The target is the bacterial iron-sulfur cluster assembly protein CyaY.

Target sequence: MNPSEFDSLADAMMERIARAVEESGADCDCEPKDAGVLELEFADGSRIVVNRHSAAREIWVAARSGGYHFRWNGSGWVDTRGGGELLAALSKLVSEQSNRAVVLR

Starting minibinder sequence: NNHAGLVFSPDQAQELMIVIGTMAETLAKNGNLSDEEEEELLDLLRDLEDGEPDFPAKLDRVWEKYSNRLSPEKRQEYKTKMQELIAEAEAEQ

Predicted complex (target, then binder):
Amino acid sequence: MNPSEFDSLADAMMERIARAVEESGADCDCEPKDAGVLELEFADGSRIVVNRHSAAREIWVAARSGGYHFRWNGSGWVDTRGGGELLAALSKLVSEQSNRAVVLR
Amino acid sequence: NNHAGLVFSPDQAQELMIVIGTMAETLAKNGNLSDEEEEELLDLLRDLEDGEPDFPAKLDRVWEKYSNRLSPEKRQEYKTKMQELIAEAEAEQ
Repeated sequence: MNPSEFDSLADAMMERIARAVEESGADCDCEPKDAGVLELEFADGSRIVVNRHSAAREIWVAARSGGYHFRWNGSGWVDTRGGGELLAALSKLVSEQSNRAVVLR
Repeated sequence: NNHAGLVFSPDQAQELMIVIGTMAETLAKNGNLSDEEEEELLDLLRDLEDGEPDFPAKLDRVWEKYSNRLSPEKRQEYKTKMQELIAEAEAEQ
């Protein structure tokens, strides 16, 4: 994957994540930061941060439970350690830190 | 003074992941990292995520190697955050 293709796919996914969080009704504030970073802040002060690492061609998620890395496989962003699709994984992480069931679409 | 065996709480580890990941992206976007150097920073991030016991020593080496490539403002910001997190973890030991 060349850098331009990665940036386009990653930009689209970052925007999709932001919209999905806003539309989900999750009890968290979603804030874009410098360099295309997304920060979700929950009522208890905890955070989830979504970023990219361009040389690795990854989207990276830093949550209370750990760090998670996703790569484009031709049809979706999937966990590099077999943890599944990004929005499904992020749904689980958001649900855990908001203490309510959240589905990101 | 490598802080060998230092244990970070989940919140402290998350903050360190954010600092390391943001530093790596900042340096890479400015053209201040080769692909090999960026992989070294990402390996450090994975060592933190995996709870590797030698992570604090690796963090010190990476900081010594890369910190002067940051703007003075970013260097001070990241240094302050890392020092606070290390001091908190040491106090909880």

All structures and effects on binding described here are computed predictions, and none has been measured in a laboratory.

The first mutant carries Q14L, in the binder's first helix. Q14 hydrogen bonds to the backbone of target R47 and A62 and rests against A62 and A63. The modelled interaction gets stronger, and this becomes the working design. Leucine gives up the hydrogen bonds but keeps both alanine contacts, while binder E25 gains a contact with target A35. The small nonpolar alanines probably suit a hydrophobic partner better than an amide.

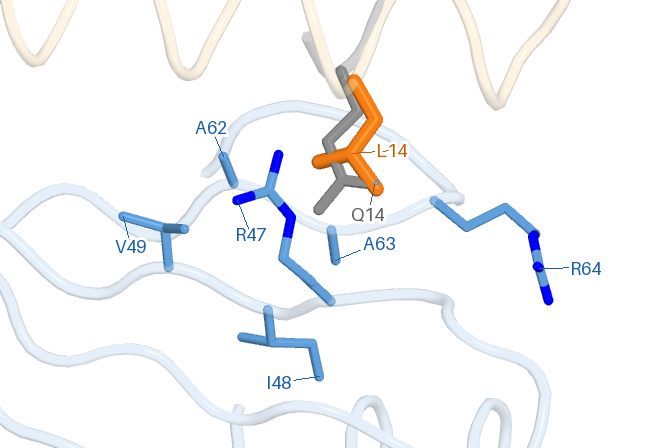
Q14L beside target R47, A62, A63 and R64, with the old side chain gray, the new one orange and target residues blue. Here and below, any dashes link polar atoms that lie close in one sampled model; a bond that most other predictions lack is treated as absent in the text.

E49D shortens an acid in the binder's second helix. E49 hydrogen bonds to target W60 and H69 and lies against G67 and H69. The predicted interaction becomes much weaker. Aspartate touches target G66 and bonds to the G67 backbone, but loses both original hydrogen bonds, and the salt bridge from binder R46 to target E58 also goes. The charge is unchanged, so reach seems to matter here.

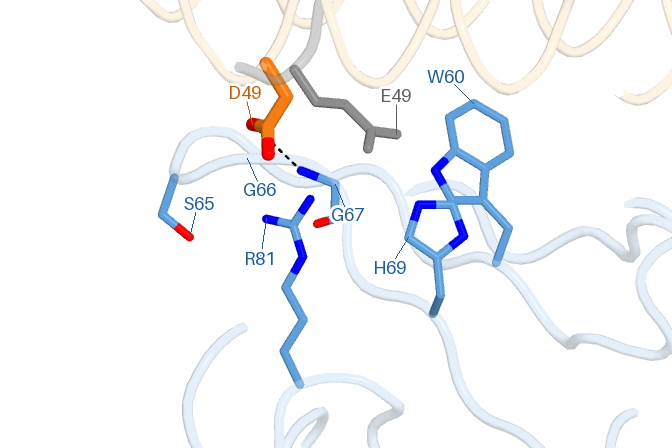
E49D with target W60, G66, G67 and H69.

The same shortening is tried with E38D. In the working design, E38 hydrogen bonds to the backbone of target S54 and leans on A55. The modelled interaction is essentially unchanged, and the swap is not kept. Aspartate retains the A55 contact, and binder E25 takes up hydrogen bonding to S54, which may offset the lost bond.

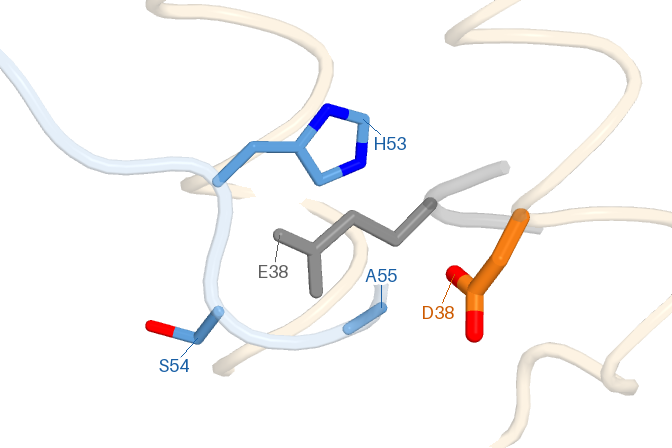
E38D near target H53, S54 and A55.

E38M puts a nonpolar side chain in place of that glutamate, again at target S54 and A55. This time the predicted interaction weakens. Methionine touches A55 and loses the S54 bond, just as aspartate does, but no replacement bond appears. Together, the two mutants suggest that this spot prefers an acidic or at least polar residue.

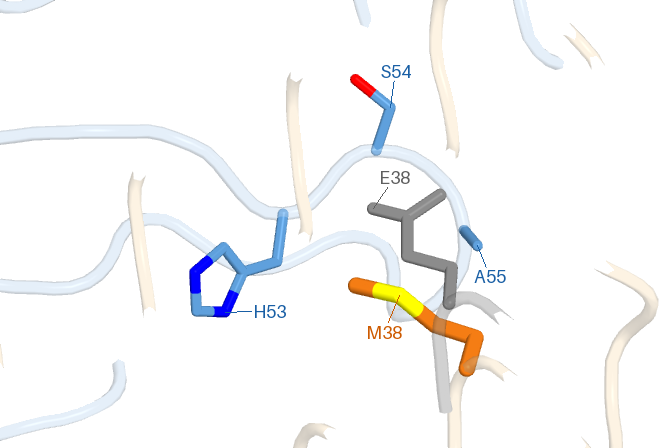
E38M near target H53, S54 and A55.

The next mutant combines M17L and L42F. Binder M17 lies across target W60, A62 and G66, and L42 sits against H53. The modelled interaction gets weaker. Leucine at 17 keeps only A62, phenylalanine at 42 spreads over H53, W60 and H69, and binder R46 loses its bridge to target E58. Either lost packing or crowding by the ring could be responsible, since neither swap is tested alone.

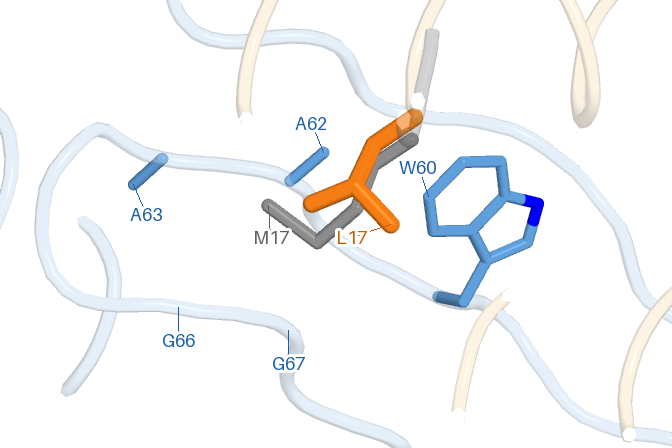
M17L with target W60, A62 and G66.

T26I and K74R also come as a pair. T26, in the binder's first helix, has no lasting contact with the target, and K74, in the fourth, only grazes target D34. The predicted interaction strengthens, and both swaps enter the working design. Arginine forms a salt bridge with D34, isoleucine brushes A35, and binder E25 gains a hydrogen bond to target N51. Arginine's broad, charged tip is well suited to a carboxylate, though the gain cannot be assigned to either swap.

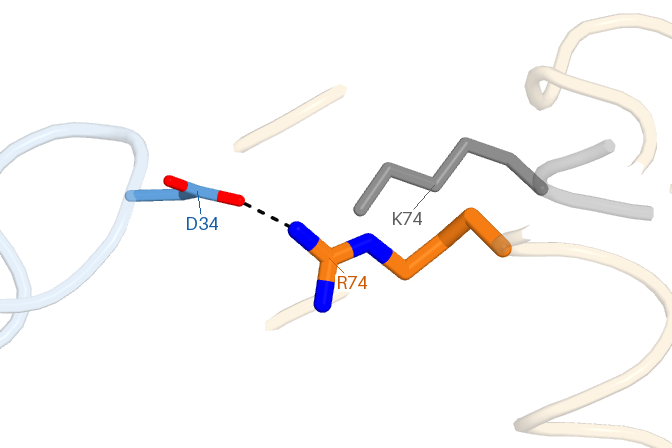
K74R facing target D34.

L45I exchanges a leucine in the binder's second helix, which rests on target W60, for its isomer. The modelled interaction gets much weaker. Isoleucine still touches W60, and the only contact lost is between binder M17 and target G66, which hardly explains so large an effect. Isoleucine branches closer to the backbone and may fit less well in the helix or against the tryptophan ring.

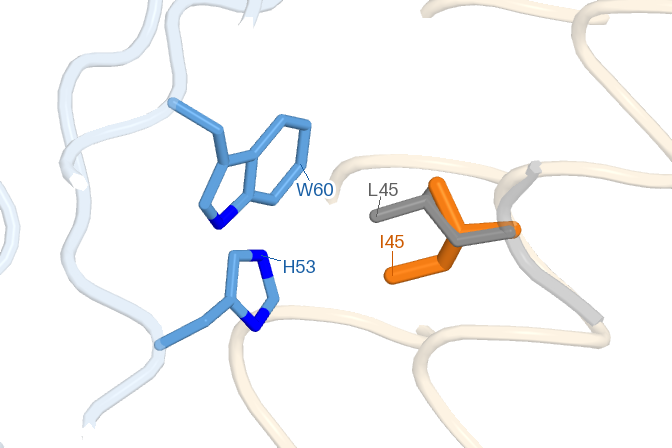
L45I with target H53 and W60.

E49K reverses the charge of the binder residue that hydrogen bonds to target W60 and H69. A large drop in the predicted interaction follows. Lysine bonds to the backbone of target G67 instead and brings its positive charge close to R81. Repulsion may add to the damage, but what lysine shares with aspartate is the loss of the W60 and H69 bonds.

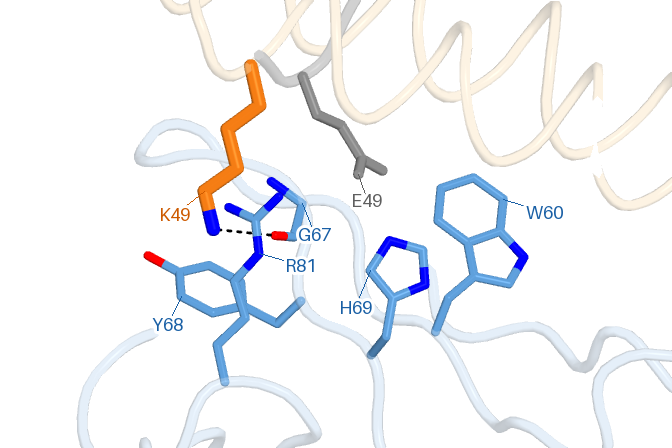
E49K among target W60, G67, H69 and R81.

E25Q removes a charge from the binder's first helix. E25 now touches target A35, N51 and R52, with hydrogen bonds to N51 and the R52 backbone and a salt bridge to R52. The modelled interaction holds about level, so the working design keeps glutamate. Glutamine stays against A35 and N51 and bonds to the A35 backbone, letting go of R52. The salt bridge apparently contributes little on balance.

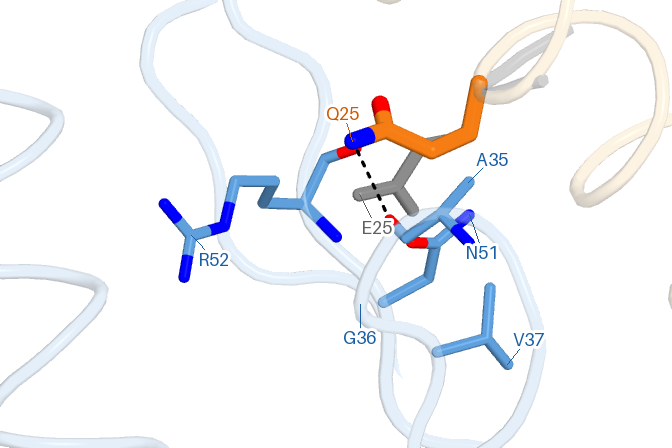
E25Q with target A35, N51 and R52.

I18Y places an aromatic ring where binder I18 meets target R47 and V49. There is little change in the predicted interaction, and the swap is set aside. Tyrosine contacts V37 and V49, binder P10 picks up target R64, and binder M17 and K29 each lose a contact. These valines seem to accept a larger side chain without rewarding it.

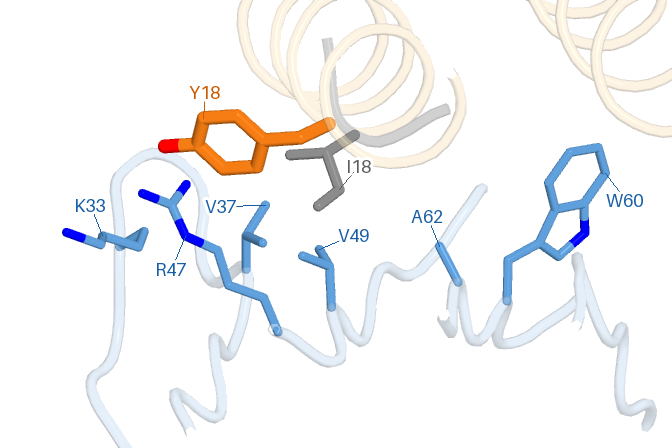
I18Y with target V37, R47 and V49.

E25G strips away the whole side chain that engages target A35, N51 and R52. The modelled interaction stays much the same, and glycine is not adopted. It makes only glancing contact with A35 and N51. A residue can therefore look well connected yet add little, perhaps because its polar bonds barely repay the cost of displacing water.

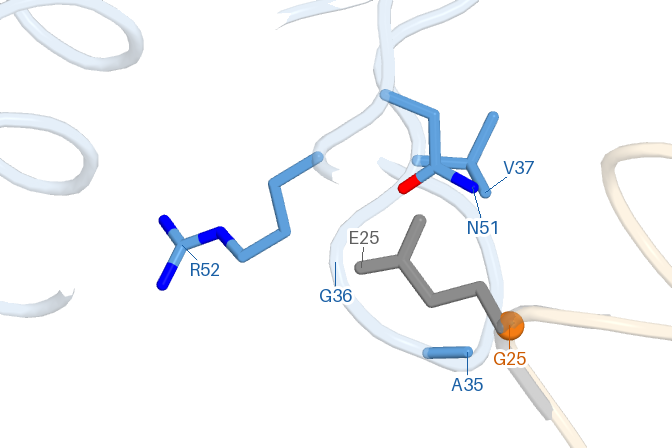
E25G with target A35, N51 and R52.

R46Y changes a residue of the binder's second helix that, in the working design, only skims target A56, E58 and H69. The predicted interaction gets weaker. Tyrosine hydrogen bonds to E58 and lies against H69, while binder E25 loses its bond to target N51. These contacts do not readily explain the decline, although a flexible positive side chain may suit the neighborhood of acidic E58 better.

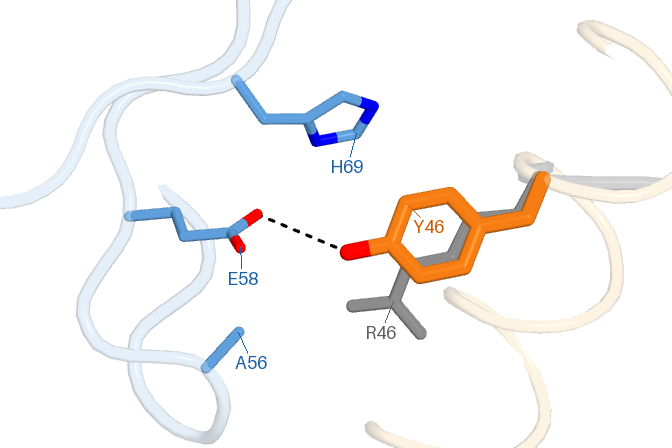
R46Y with target A56, E58 and H69.

M17G is paired with E25Q, changing the binder's contacts with target W60, A62 and G66 at one position and A35, N51 and R52 at the other. The result is a weaker modelled interaction. Glycine scarcely reaches W60, while glutamine behaves as before. Since E25Q alone makes little difference, M17G is the likely cause: it removes nonpolar packing and may also loosen the helix.

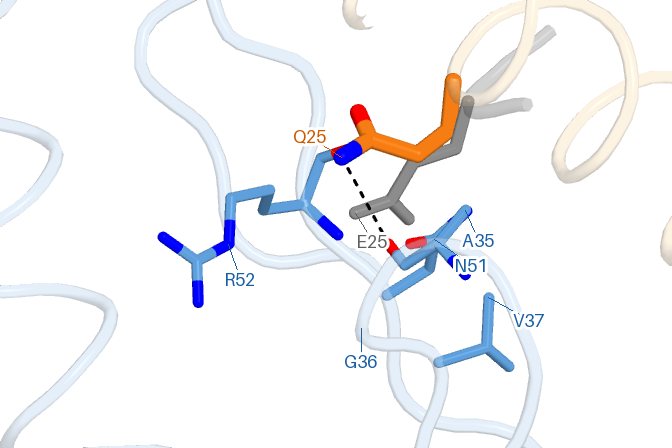
E25Q, one of this mutant's swaps, with target A35, N51 and R52.

L45T and E49M together alter two binder residues that meet target W60, with E49 also engaging G67 and H69. The predicted interaction falls sharply. Threonine has no stable contact with the target, and methionine touches only G66. The shares of the two swaps are unknown, but losing this much contact with W60 fits the earlier results at both positions.

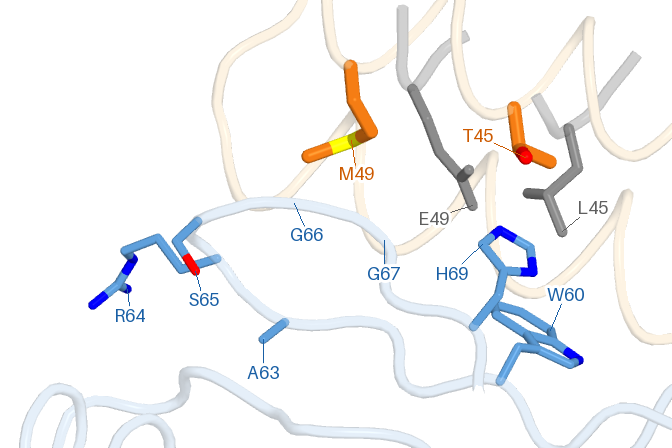
L45T and E49M with target W60, G66, G67 and H69.

In the next mutant, L14D replaces the leucine lying on target A62, A63 and R64, and E25F replaces the glutamate at A35, N51 and R52. The modelled interaction becomes far weaker. The binder can no longer be placed reliably on the target, so no new contacts can be read. A charge against the alanines or a bulky ring at 25 could each be to blame.

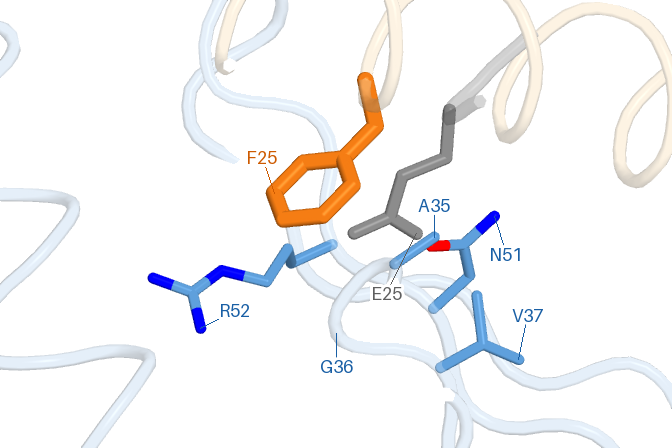
E25F with target A35, N51 and R52.

L14Q and R74K restore two starting residues, replacing the leucine on target A62, A63 and R64 and the arginine bridged to D34. The predicted interaction weakens greatly. Glutamine recovers its bonds to the R47 and A62 backbone, and lysine still forms a salt bridge with D34. The first mutant makes the loss of leucine a likely contributor, though a cost from R74K cannot be excluded.

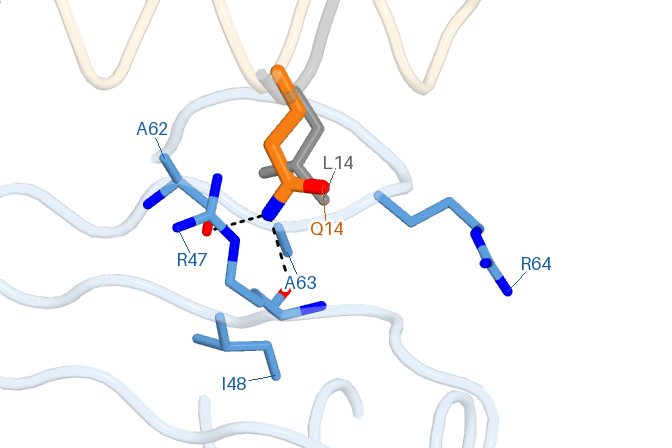
L14Q with target R47, A62, A63 and R64.

E25P puts proline into the binder's first helix, in place of the glutamate contacting target A35, N51 and R52. The modelled interaction gets stronger, and the swap joins the working design. Proline only brushes those residues, V37 and H53, but its neighbors gain contacts. The backbone of binder G21 hydrogen bonds to target H53, T22 meets V37, and K29 forms a salt bridge with D34. Glycine brings no such improvement, so proline's rigid ring may help by reshaping the helix locally.

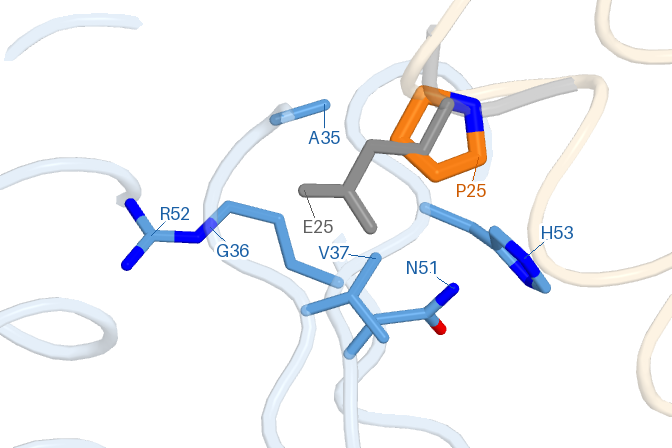
E25P with target A35, V37, N51, R52 and H53.

A13S adds a hydroxyl to a first-helix residue of the binder that makes no sustained contact with the target. The predicted interaction is about the same, and alanine stays. Serine finds no partner on the target either, as might be expected for a small change outside the interface.

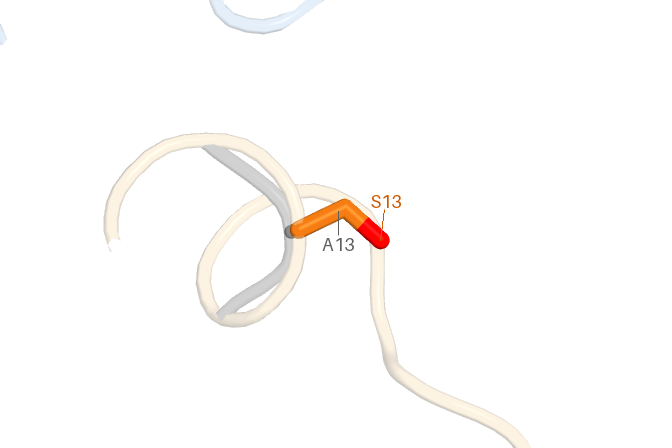
A13S, with no target residue near enough to draw.

M82I changes a residue in the binder's fourth helix that also lacks regular contact with the target. The modelled interaction shows no clear change, and the swap is not carried forward. Isoleucine stays clear of the target too. Binder R46 loses a salt bridge to target E58, which suggests that this particular bridge is dispensable.

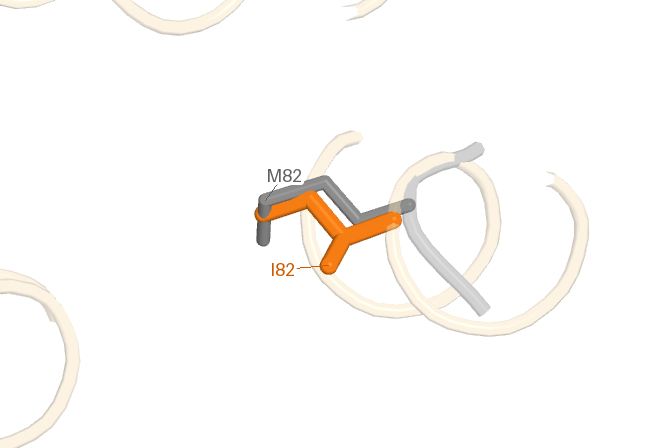
M82I, with no target residue close enough to show.

The best design overall carries Q14L, E25P, T26I and K74R. Its predicted interaction is much stronger than that of the starting design, and its interface is modelled with confidence.

Final sequence: NNHAGLVFSPDQALELMIVIGTMAPILAKNGNLSDEEEEELLDLLRDLEDGEPDFPAKLDRVWEKYSNRLSPERRQEYKTKMQELIAEAEAEQ

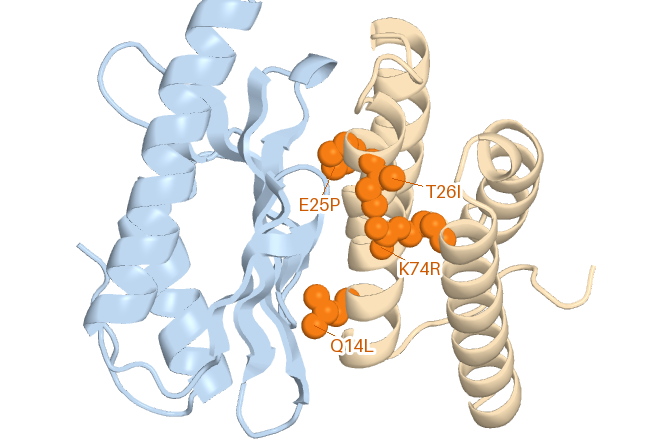
The final complex, with the target pale blue, the binder pale orange and side chains that differ from the start as orange spheres.

The predictions favor a binder that fits closely around target W60. That means leucine at binder position 45, methionine at 17, and a glutamate at 49 long enough to hydrogen bond to W60 and H69. They also favor leucine at 14 against target A62 and A63, while 18 can offer either isoleucine or tyrosine to V49. Proline is preferred at 25, apparently for its effect on neighboring contacts, and I26 and R74 are favored as a pair near target A35 and D34.

Around this core, the predictions favor an acid at binder 38 and arginine at 46. Binder D11, E15 and D50 pair with target R64, R47 and R81, though their importance is untested. The swaps to avoid are shortening or reversing the charge of E49, branching near the backbone at 45, removing the side chain at 17, and placing methionine at 38 or tyrosine at 46.